# Reading a minibinder interface on a DUF2947 family protein

The target is a DUF2947 family protein from Gammaproteobacteria, possibly a single domain of it. Its site is built mostly from helices and loops, with a mix of aromatic, polar and charged side chains.

Target sequence: MNYTPLKEYRHAWFYHHKDMPVSAEDLEFIKPMTPARAYQLWTQMISKQSDDITELAKDDWASHSQTWVEEGAWQSAWDSESLDLPDSFNLYFSWDNQTVVYFCYGAEHIVETRWDVFRRCWKNFLFIDDSPILLGKKRKEVAQFFQNGSFRLGQRP

Starting minibinder, 65 residues: QTLDEALDSFVFLAERIGRKVPRLEGAVQSGSPDAQITFKQIQRDVKIFGDVAKDLEEAIKEAAQ

Computed backbone of the complex, before any changes:
Amino acid sequence: MNYTPLKEYRHAWFYHHKDMPVSAEDLEFIKPMTPARAYQLWTQMISKQSDDITELAKDDWASHSQTWVEEGAWQSAWDSESLDLPDSFNLYFSWDNQTVVYFCYGAEHIVETRWDVFRRCWKNFLFIDDSPILLGKKRKEVAQFFQNGSFRLGQRP
Amino acid sequence: QTLDEALDSFVFLAERIGRKVPRLEGAVQSGSPDAQITFKQIQRDVKIFGDVAKDLEEAIKEAAQ
Repeated sequence: MNYTPLKEYRHAWFYHHKDMPVSAEDLEFIKPMTPARAYQLWTQMISKQSDDITELAKDDWASHSQTWVEEGAWQSAWDSESLDLPDSFNLYFSWDNQTVVYFCYGAEHIVETRWDVFRRCWKNFLFIDDSPILLGKKRKEVAQFFQNGSFRLGQRP
Repeated sequence: QTLDEALDSFVFLAERIGRKVPRLEGAVQSGSPDAQITFKQIQRDVKIFGDVAKDLEEAIKEAAQ
């Protein structure tokens, strides 16, 4: 089993918030992973040593300063009426709309979606605001968001 | 919204606010520029918490009927 039905996901309410409605069509592409599938992906792509997104090991790629090439701020965009991600964030990624992306906020806590769905629903995802990493399937570009309202952009190995 | 969802959102926001308050206290005491950002984050969470608290109140009333 790779996915938990969204209606059974403990944080399904992220995607039902009345001020940030998500279309029925987009909801079909928001797919929380089972803990076992998330752990498998996490150990492959993020860390073999840490389970905590806020305390990665020093030899994890996200802990290396050379991974990260650009910084920006997401808080004001999130607080605004605009639905758009900051321009510098959008310009960094040249991913196709159907690119599979993973929103990773712990070793057992990964949500899969499409790049276009993430761009429309990024505010819903950022109820998790403490260090989540965004990955693309078979993509090197990565992002990480911080609860201080900043983000960083880079490339994984 | 179901009672379980309303309760989860309430608990989630309460716990997140609770973790941020000590971080704000420490940043203020150290004169860190993070204090202003952390305070704005708490203000955002408190606004959302008010909304989820109303939703929980309604869900509790419905479950009691």

Every structure here is computed, and every verdict on binding is a prediction from a modelled interface, not a measurement. Each candidate is compared with the incumbent, the best design so far, and all edits are to the binder.

## Aspartate 8 to lysine

Does aspartate 8 to lysine, in helix 1, weaken binding?

Prediction: Yes, it does. The edit reverses a charge, but neither design has a reliable placement on the target, so contacts cannot explain the loss. The start remains the incumbent.

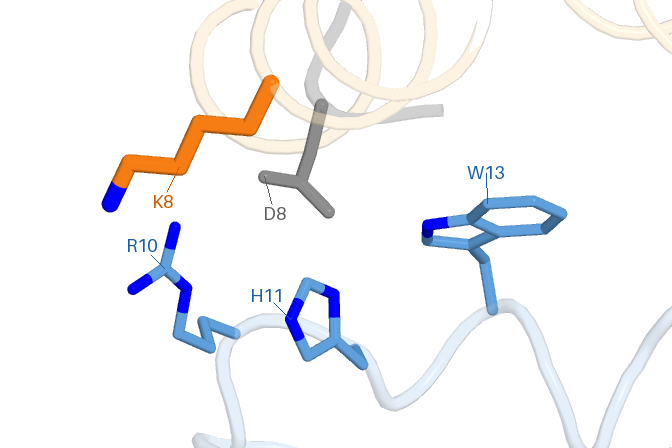
Aspartate 8 to lysine, with the old side chain gray, the new one orange, and target Arg10, His11 and Trp13 blue. These views use one predicted model apiece and draw its polar contacts as dashes; some don't hold up in repeat predictions, and the text doesn't count them.

## Serine 9 to phenylalanine

Is complex formation favoured or disfavoured by serine 9 to phenylalanine?

Prediction: Disfavoured. A small polar group on helix 1 becomes a bulky ring, and the binder's position stays uncertain. Serine is kept.

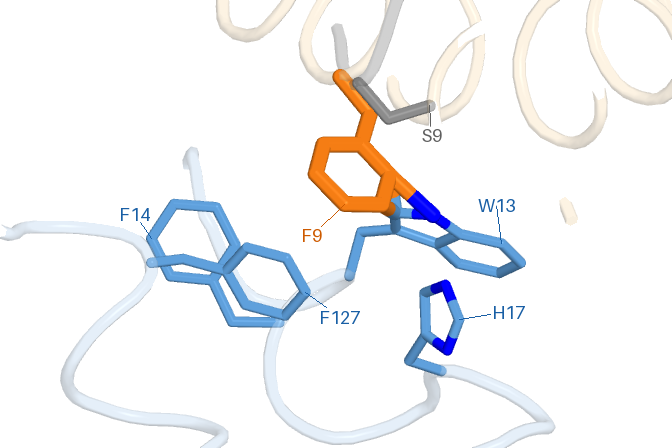
Serine 9 to phenylalanine, with target Trp13, Phe14, His17 and Phe127.

## Isoleucine 37 to leucine

Does isoleucine 37 to leucine raise, lower or preserve binding?

Prediction: Roughly preserves it. This helix 2 edit only moves a branch in a hydrophobic side chain. Placement is still unresolved, and the incumbent stands.

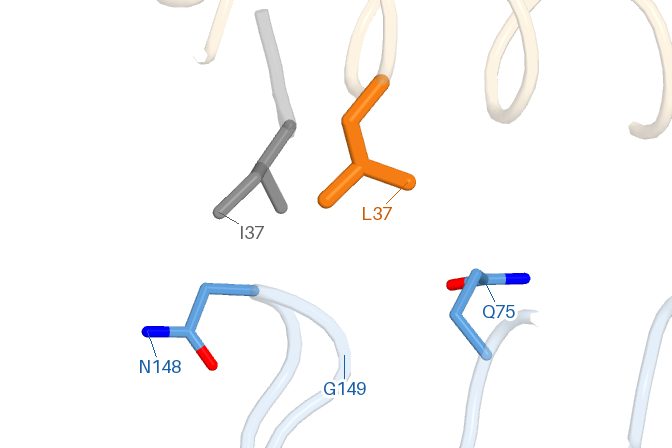
Isoleucine 37 to leucine, with target Gln75, Asn148 and Gly149.

## Aspartate 8 to phenylalanine, phenylalanine 12 to valine, arginine 16 to valine

Do these three helix 1 edits together weaken binding?

Prediction: Yes, they do. With simultaneous edits and no trustworthy view of the complex, we cannot blame any one. All are dropped.

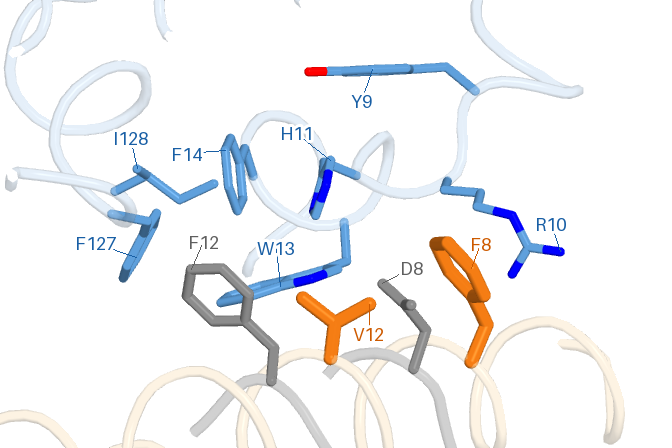
Phenylalanine 12 to valine and aspartate 8 to phenylalanine, with target residues including Arg10, Trp13 and Phe127.

## Glutamine 1 to methionine

Does glutamine 1 to methionine, in the binder's opening loop, favour or disfavour the complex?

Prediction: Neither; formation looks unaffected. There are no dependable contacts to compare, and the start stays.

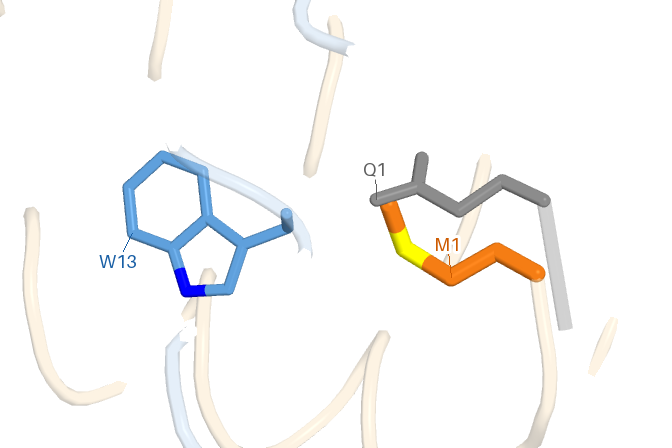
Glutamine 1 to methionine, with target Trp13.

## Leucine 13 to phenylalanine

Is binding raised, lowered or preserved by leucine 13 to phenylalanine?

Prediction: Lowered. Helix 1 gains a larger, stiffer side chain, but the model is too uncertain to show what it meets. Leucine stays.

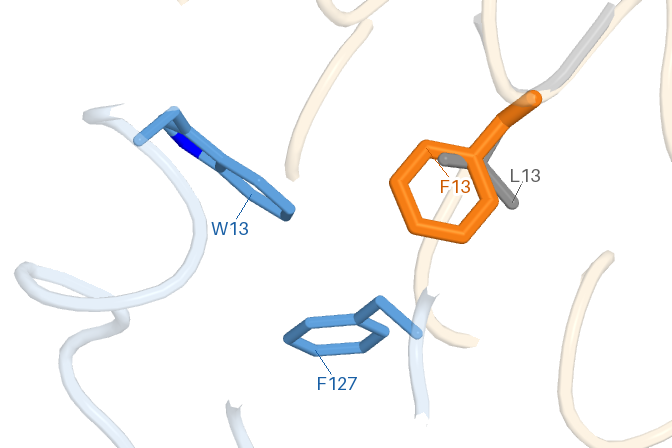
Binder leucine 13 to phenylalanine, with target Trp13 and Phe127.

## Glutamine 41 to lysine

Does glutamine 41 to lysine weaken binding?

Prediction: Yes. A neutral amide on helix 2 gives way to a positive charge. Without a settled arrangement the cause is unclear, and the edit is discarded.

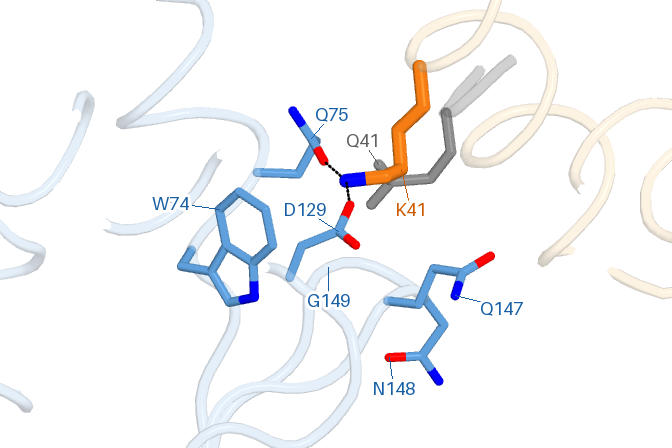
Glutamine 41 to lysine, with target residues including Gln75, Asp129 and Gln147.

## Leucine 13 to histidine, arginine 23 to alanine, glutamine 41 to arginine

Is complex formation favoured or disfavoured by this trio?

Prediction: Disfavoured. The first two edits lie on helix 1 and the third on helix 2. Their effects cannot be separated, placement remains doubtful, and the incumbent holds.

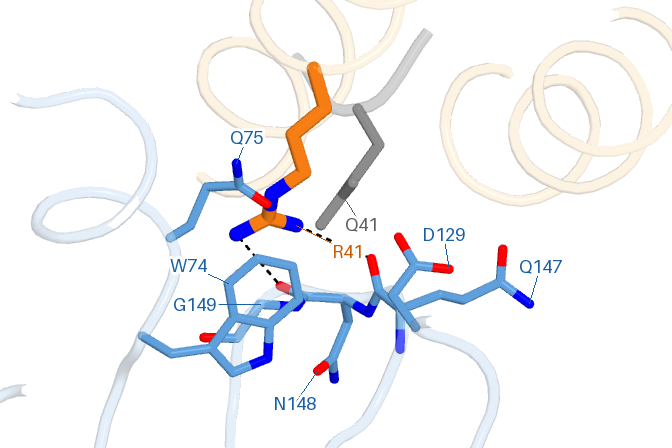
Glutamine 41 to arginine, with target residues including Trp74, Gln75 and Gln147.

## Aspartate 8 to tryptophan

Does aspartate 8 to tryptophan raise, lower or preserve binding?

Prediction: Lowers it. Again the contacts are unreliable, though losses with both lysine and tryptophan suggest that a small acidic side chain suits this position. Aspartate stays.

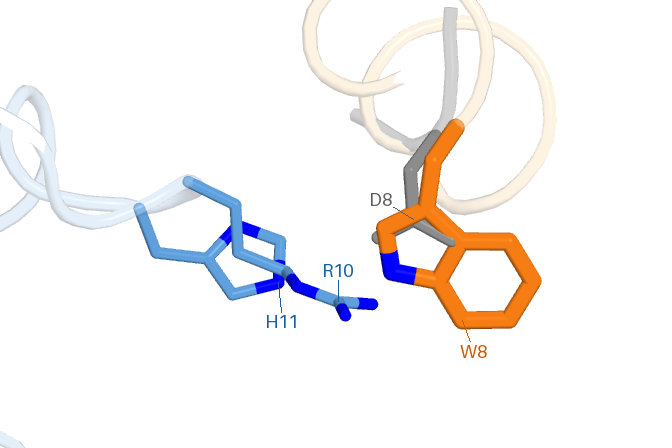
Aspartate 8 to tryptophan, with the old binder laid onto the new pose beside target Arg10 and His11.

## Arginine 44 to phenylalanine

Does arginine 44 to phenylalanine, in helix 2, weaken binding?

Prediction: No, it strengthens it greatly. The previously unplaced binder now sits in a well-defined position, with its Phe44 against target Trp78 and Phe127. Burying a charge is costly, so arginine may be a poor match for this hydrophobic patch. The gain could come from adding the ring, removing the arginine, or both. This candidate becomes the incumbent.

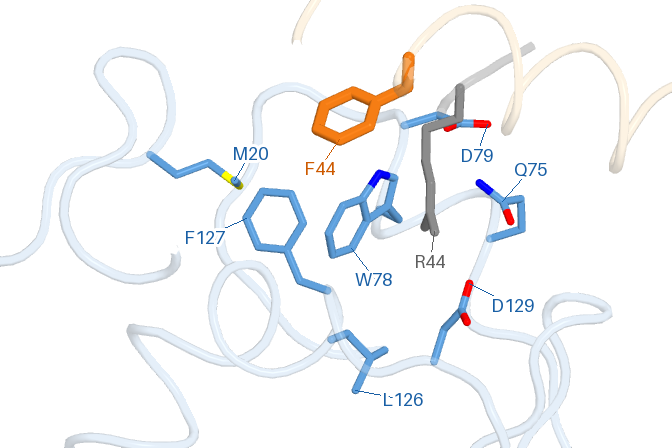
Arginine 44 to phenylalanine, with target residues including Met20, Trp78 and Phe127.

## Glutamine 1 to methionine, glutamate 5 to glutamine, valine 52 to lysine

Do these edits together favour or disfavour the complex?

Prediction: They favour it. Binder residue 1 only grazes target Trp13, before and after. On helix 1, Glu5 rests on that tryptophan and hydrogen bonds to its backbone, whereas Gln5 bonds to the backbone of target Lys7 and Tyr9. On helix 2, Val52 has no lasting contact, but the longer Lys52 lies against target Trp13.

Binder Ile48 also gains contact with target Phe127, while binder Lys47 loses its salt bridge to target Asp19. No single edit can take the credit, and all three carry forward.

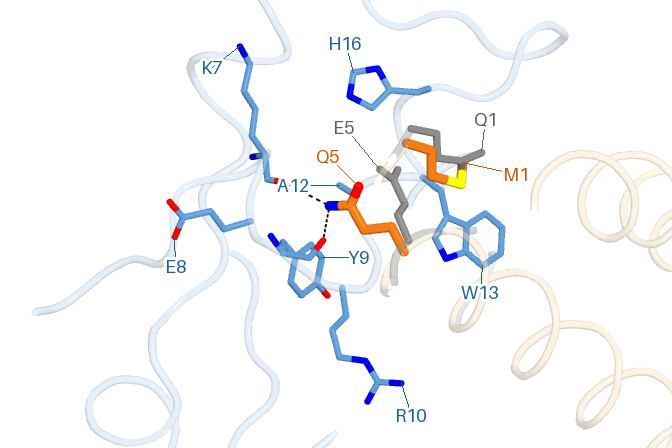
Glutamate 5 to glutamine and glutamine 1 to methionine, with target residues including Lys7, Tyr9 and Trp13.

## Aspartate 8 to asparagine, phenylalanine 44 to methionine, lysine 52 to glycine

Does this combination raise, lower or preserve binding?

Prediction: Lowers it sharply. Binder Asp8 forms a salt bridge with target Arg10 and hydrogen bonds to His11 and Trp13; neutral Asn8 merely brushes Arg10 and Trp13. Binder Met44 keeps target Trp78 but loses Phe127, and Gly52, a poor helix former, gives up target Trp13.

Among other shifts, binder Asp51 loses its salt bridge to target Lys18 and approaches the like-charged Asp19, although binder Lys47 pairs with Asp19 again. Any of the losses could contribute, and the incumbent stays.

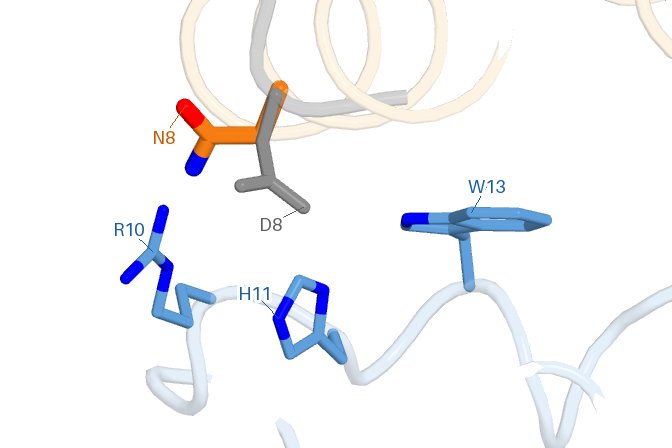
Aspartate 8 to asparagine, with target Arg10, His11 and Trp13.

## Leucine 13 to methionine

Does leucine 13 to methionine weaken binding?

Prediction: No, it strengthens it. Binder Leu13 contacts target Trp13, and Met13 reaches Phe127 as well. A flexible, unbranched chain plausibly fits these rings better than leucine or the rigid phenylalanine tried in the starting design.

Binder Arg16 gains a hydrogen bond to the backbone of target Leu126, and binder Lys47 regains target Asp19. Binder Gln5 loses its backbone partners, and Asp8 its packing against target Arg10. The edit carries forward.

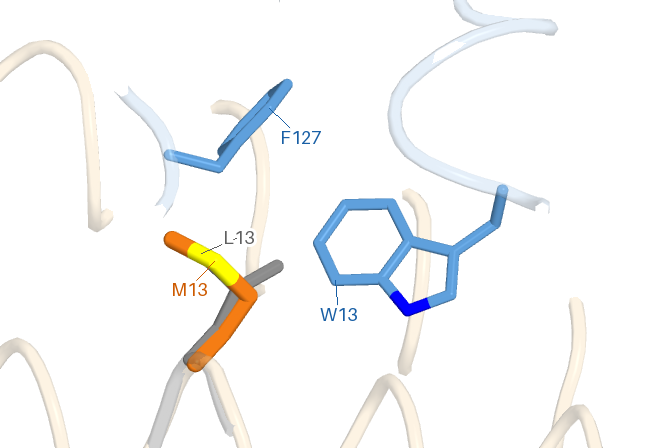
Binder leucine 13 to methionine, with target Trp13 and Phe127.

## Lysine 20 to leucine

Is complex formation favoured or disfavoured by lysine 20 to leucine, in helix 1?

Prediction: Strongly disfavoured. Binder Lys20 forms a salt bridge with target Asp129, while leucine finds no stable partner. Binder Arg23 and Gln41 also lose contacts with target Gln147. The missing charge pair probably matters most, and new contacts from binder Arg19 and Phe44 do not appear to compensate. Lysine stays.

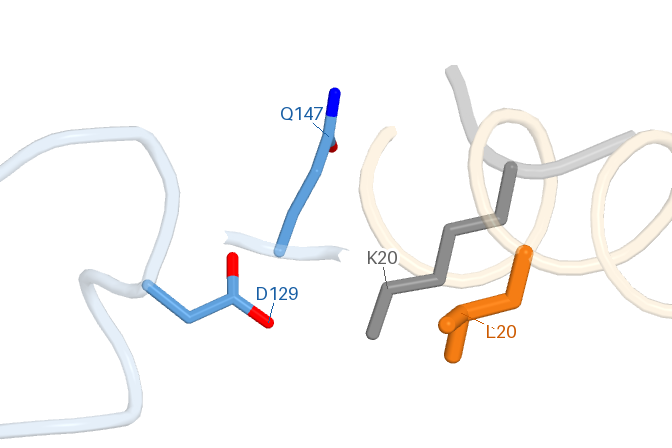
Lysine 20 to leucine, with target Asp129 and Gln147.

## Arginine 19 to threonine

Does arginine 19 to threonine, in helix 1, raise, lower or preserve binding?

Prediction: Raises it. Binder Arg19 only skims target Gln147, whereas Thr19 hydrogen bonds to it, so a short polar side chain seems to suit the spacing. Packing of binder Phe44 on target Phe127 also registers as a gain in this comparison. This candidate is the new incumbent.

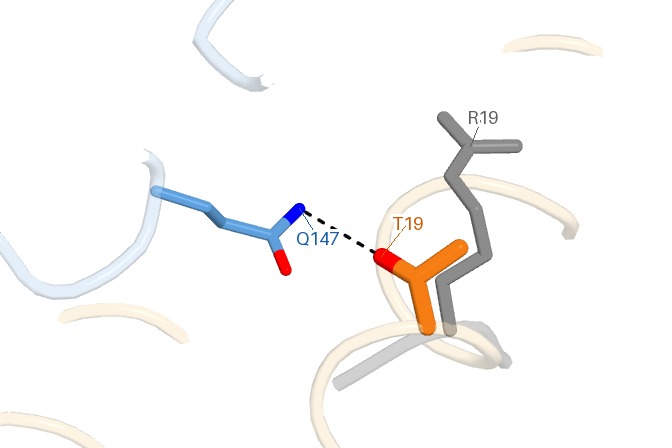
Arginine 19 to threonine, with target Gln147.

## Arginine 16 to alanine

Does arginine 16 to alanine weaken binding?

Prediction: Yes, severely. From helix 1, Arg16 hydrogen bonds to the backbone of target Leu126 and Phe127, lies against Phe127, and forms a salt bridge with Asp129. Alanine, short and uncharged, keeps none of this, which likely explains the drop. Arginine is retained.

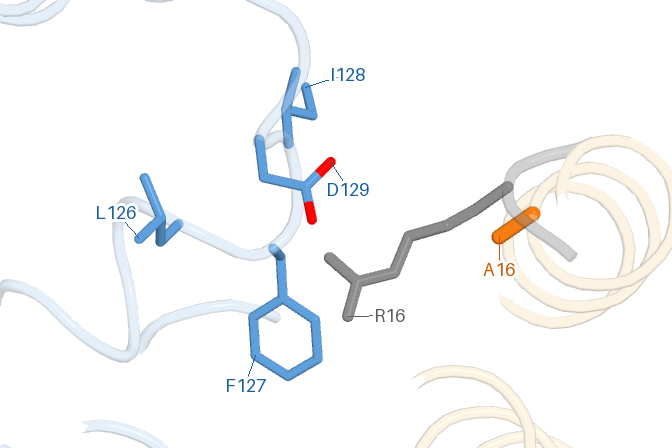
Arginine 16 to alanine, with target Leu126, Phe127, Ile128 and Asp129.

## Phenylalanine 44 to alanine

Does phenylalanine 44 to alanine favour or disfavour the complex?

Prediction: Neither; formation is about the same. Alanine gives up the packing on target Trp78 and Phe127, and binder Ile37 loses target Gln75. Meanwhile, binder Gln5 and Asp8 gain hydrogen bonds, which may offset those losses.

Since the ring is dispensable here, the earlier gain at this position may owe more to removing arginine than to adding phenylalanine. The incumbent keeps Phe44.

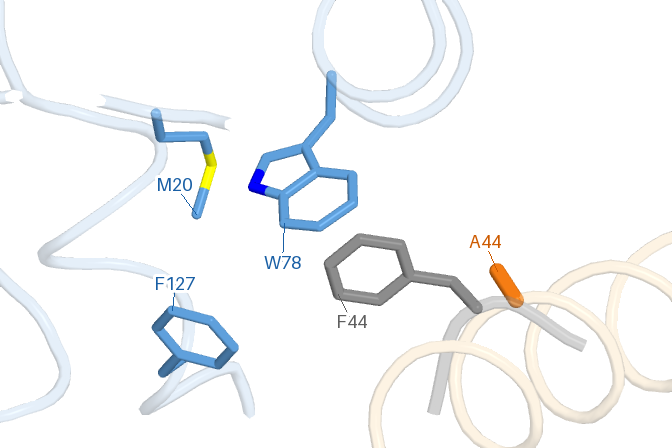
Phenylalanine 44 to alanine, with target Met20, Trp78 and Phe127.

## Arginine 16 to methionine

Is binding raised, lowered or preserved by arginine 16 to methionine?

Prediction: Lowered. Methionine lacks arginine's salt bridge and backbone hydrogen bonds, making only glancing contact with target Phe127, Asp129 and Gln147. Its length may explain why it costs less than alanine. The incumbent stands.

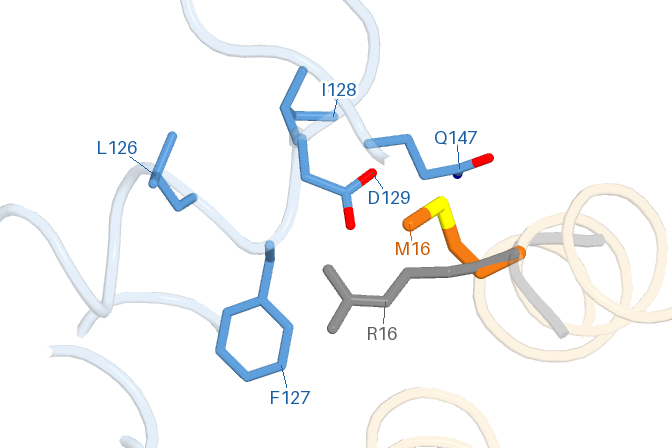
Arginine 16 to methionine, with target residues including Phe127, Asp129 and Gln147.

## Arginine 16 to phenylalanine

Does arginine 16 to phenylalanine weaken binding?

Prediction: Yes, greatly. The binder can no longer be placed reliably, so there are no new contacts to inspect. Bulk apparently cannot replace arginine's charge and hydrogen bonding, and the edit is dropped.

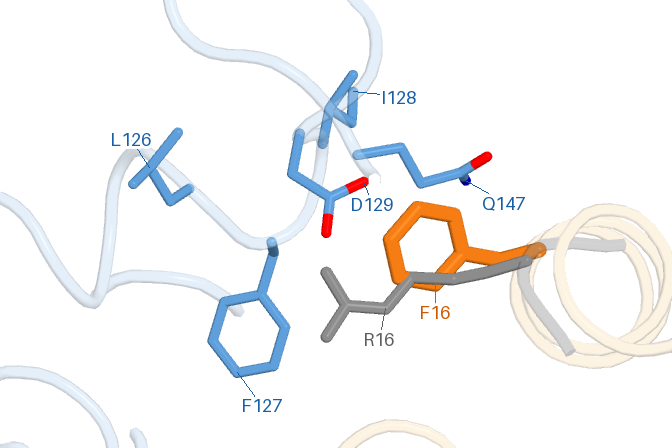
Arginine 16 to phenylalanine, with target residues including Leu126, Phe127 and Asp129.

## What this target wants from a binder

The best design overall is the incumbent formed by arginine 19 to threonine. It also carries glutamine 1 to methionine, glutamate 5 to glutamine, leucine 13 to methionine, arginine 44 to phenylalanine and valine 52 to lysine. Its interface is confidently modelled, and it is predicted to bind far better than the start.

Final sequence: MTLDQALDSFVFMAERIGTKVPRLEGAVQSGSPDAQITFKQIQFDVKIFGDKAKDLEEAIKEAAQ

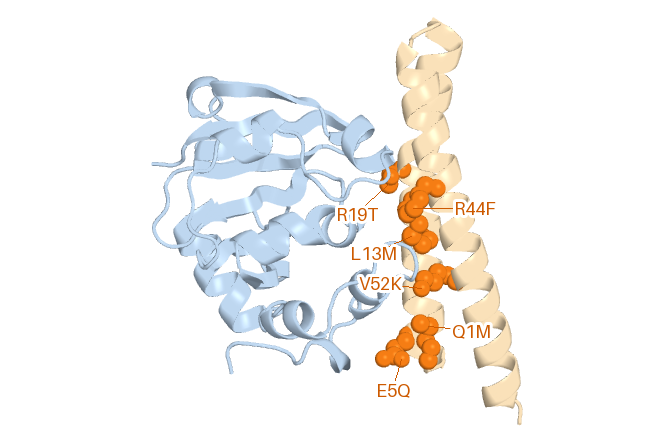
The whole final complex, with the target pale blue, the binder pale orange, and side chains that differ from the start as orange spheres.

On binder helix 1, the predictions favour Arg16 and Lys20 as positive partners for target Asp129, with the arginine also gripping the neighbouring backbone. They favour flexible, hydrophobic Met13 against target Trp13 and Phe127, and short, polar Thr19 beside target Gln147. Binder Phe12 nestles among target His11, Trp13, Phe14, Phe127 and Ile128, though no candidate tests it alone. Aspartate is preferred at binder position 8, even though its contacts vary between models.

On helix 2, the predictions favour an uncharged residue at position 44, where phenylalanine and alanine fare similarly, and Gln41, which hydrogen bonds to target Gln75 and the backbone of Gln147. Binder Lys47 and Asp51 pair with target Asp19 and Lys18 respectively, and binder Ile48 and Lys52 add packing, though their separate contributions are untested.

The predictions argue against arginine at binder position 44, lysine at 41, and nonpolar replacements at 16 or 20. In the starting design, at least, they also disfavour bulky aromatic rings at 8, 9 and 13.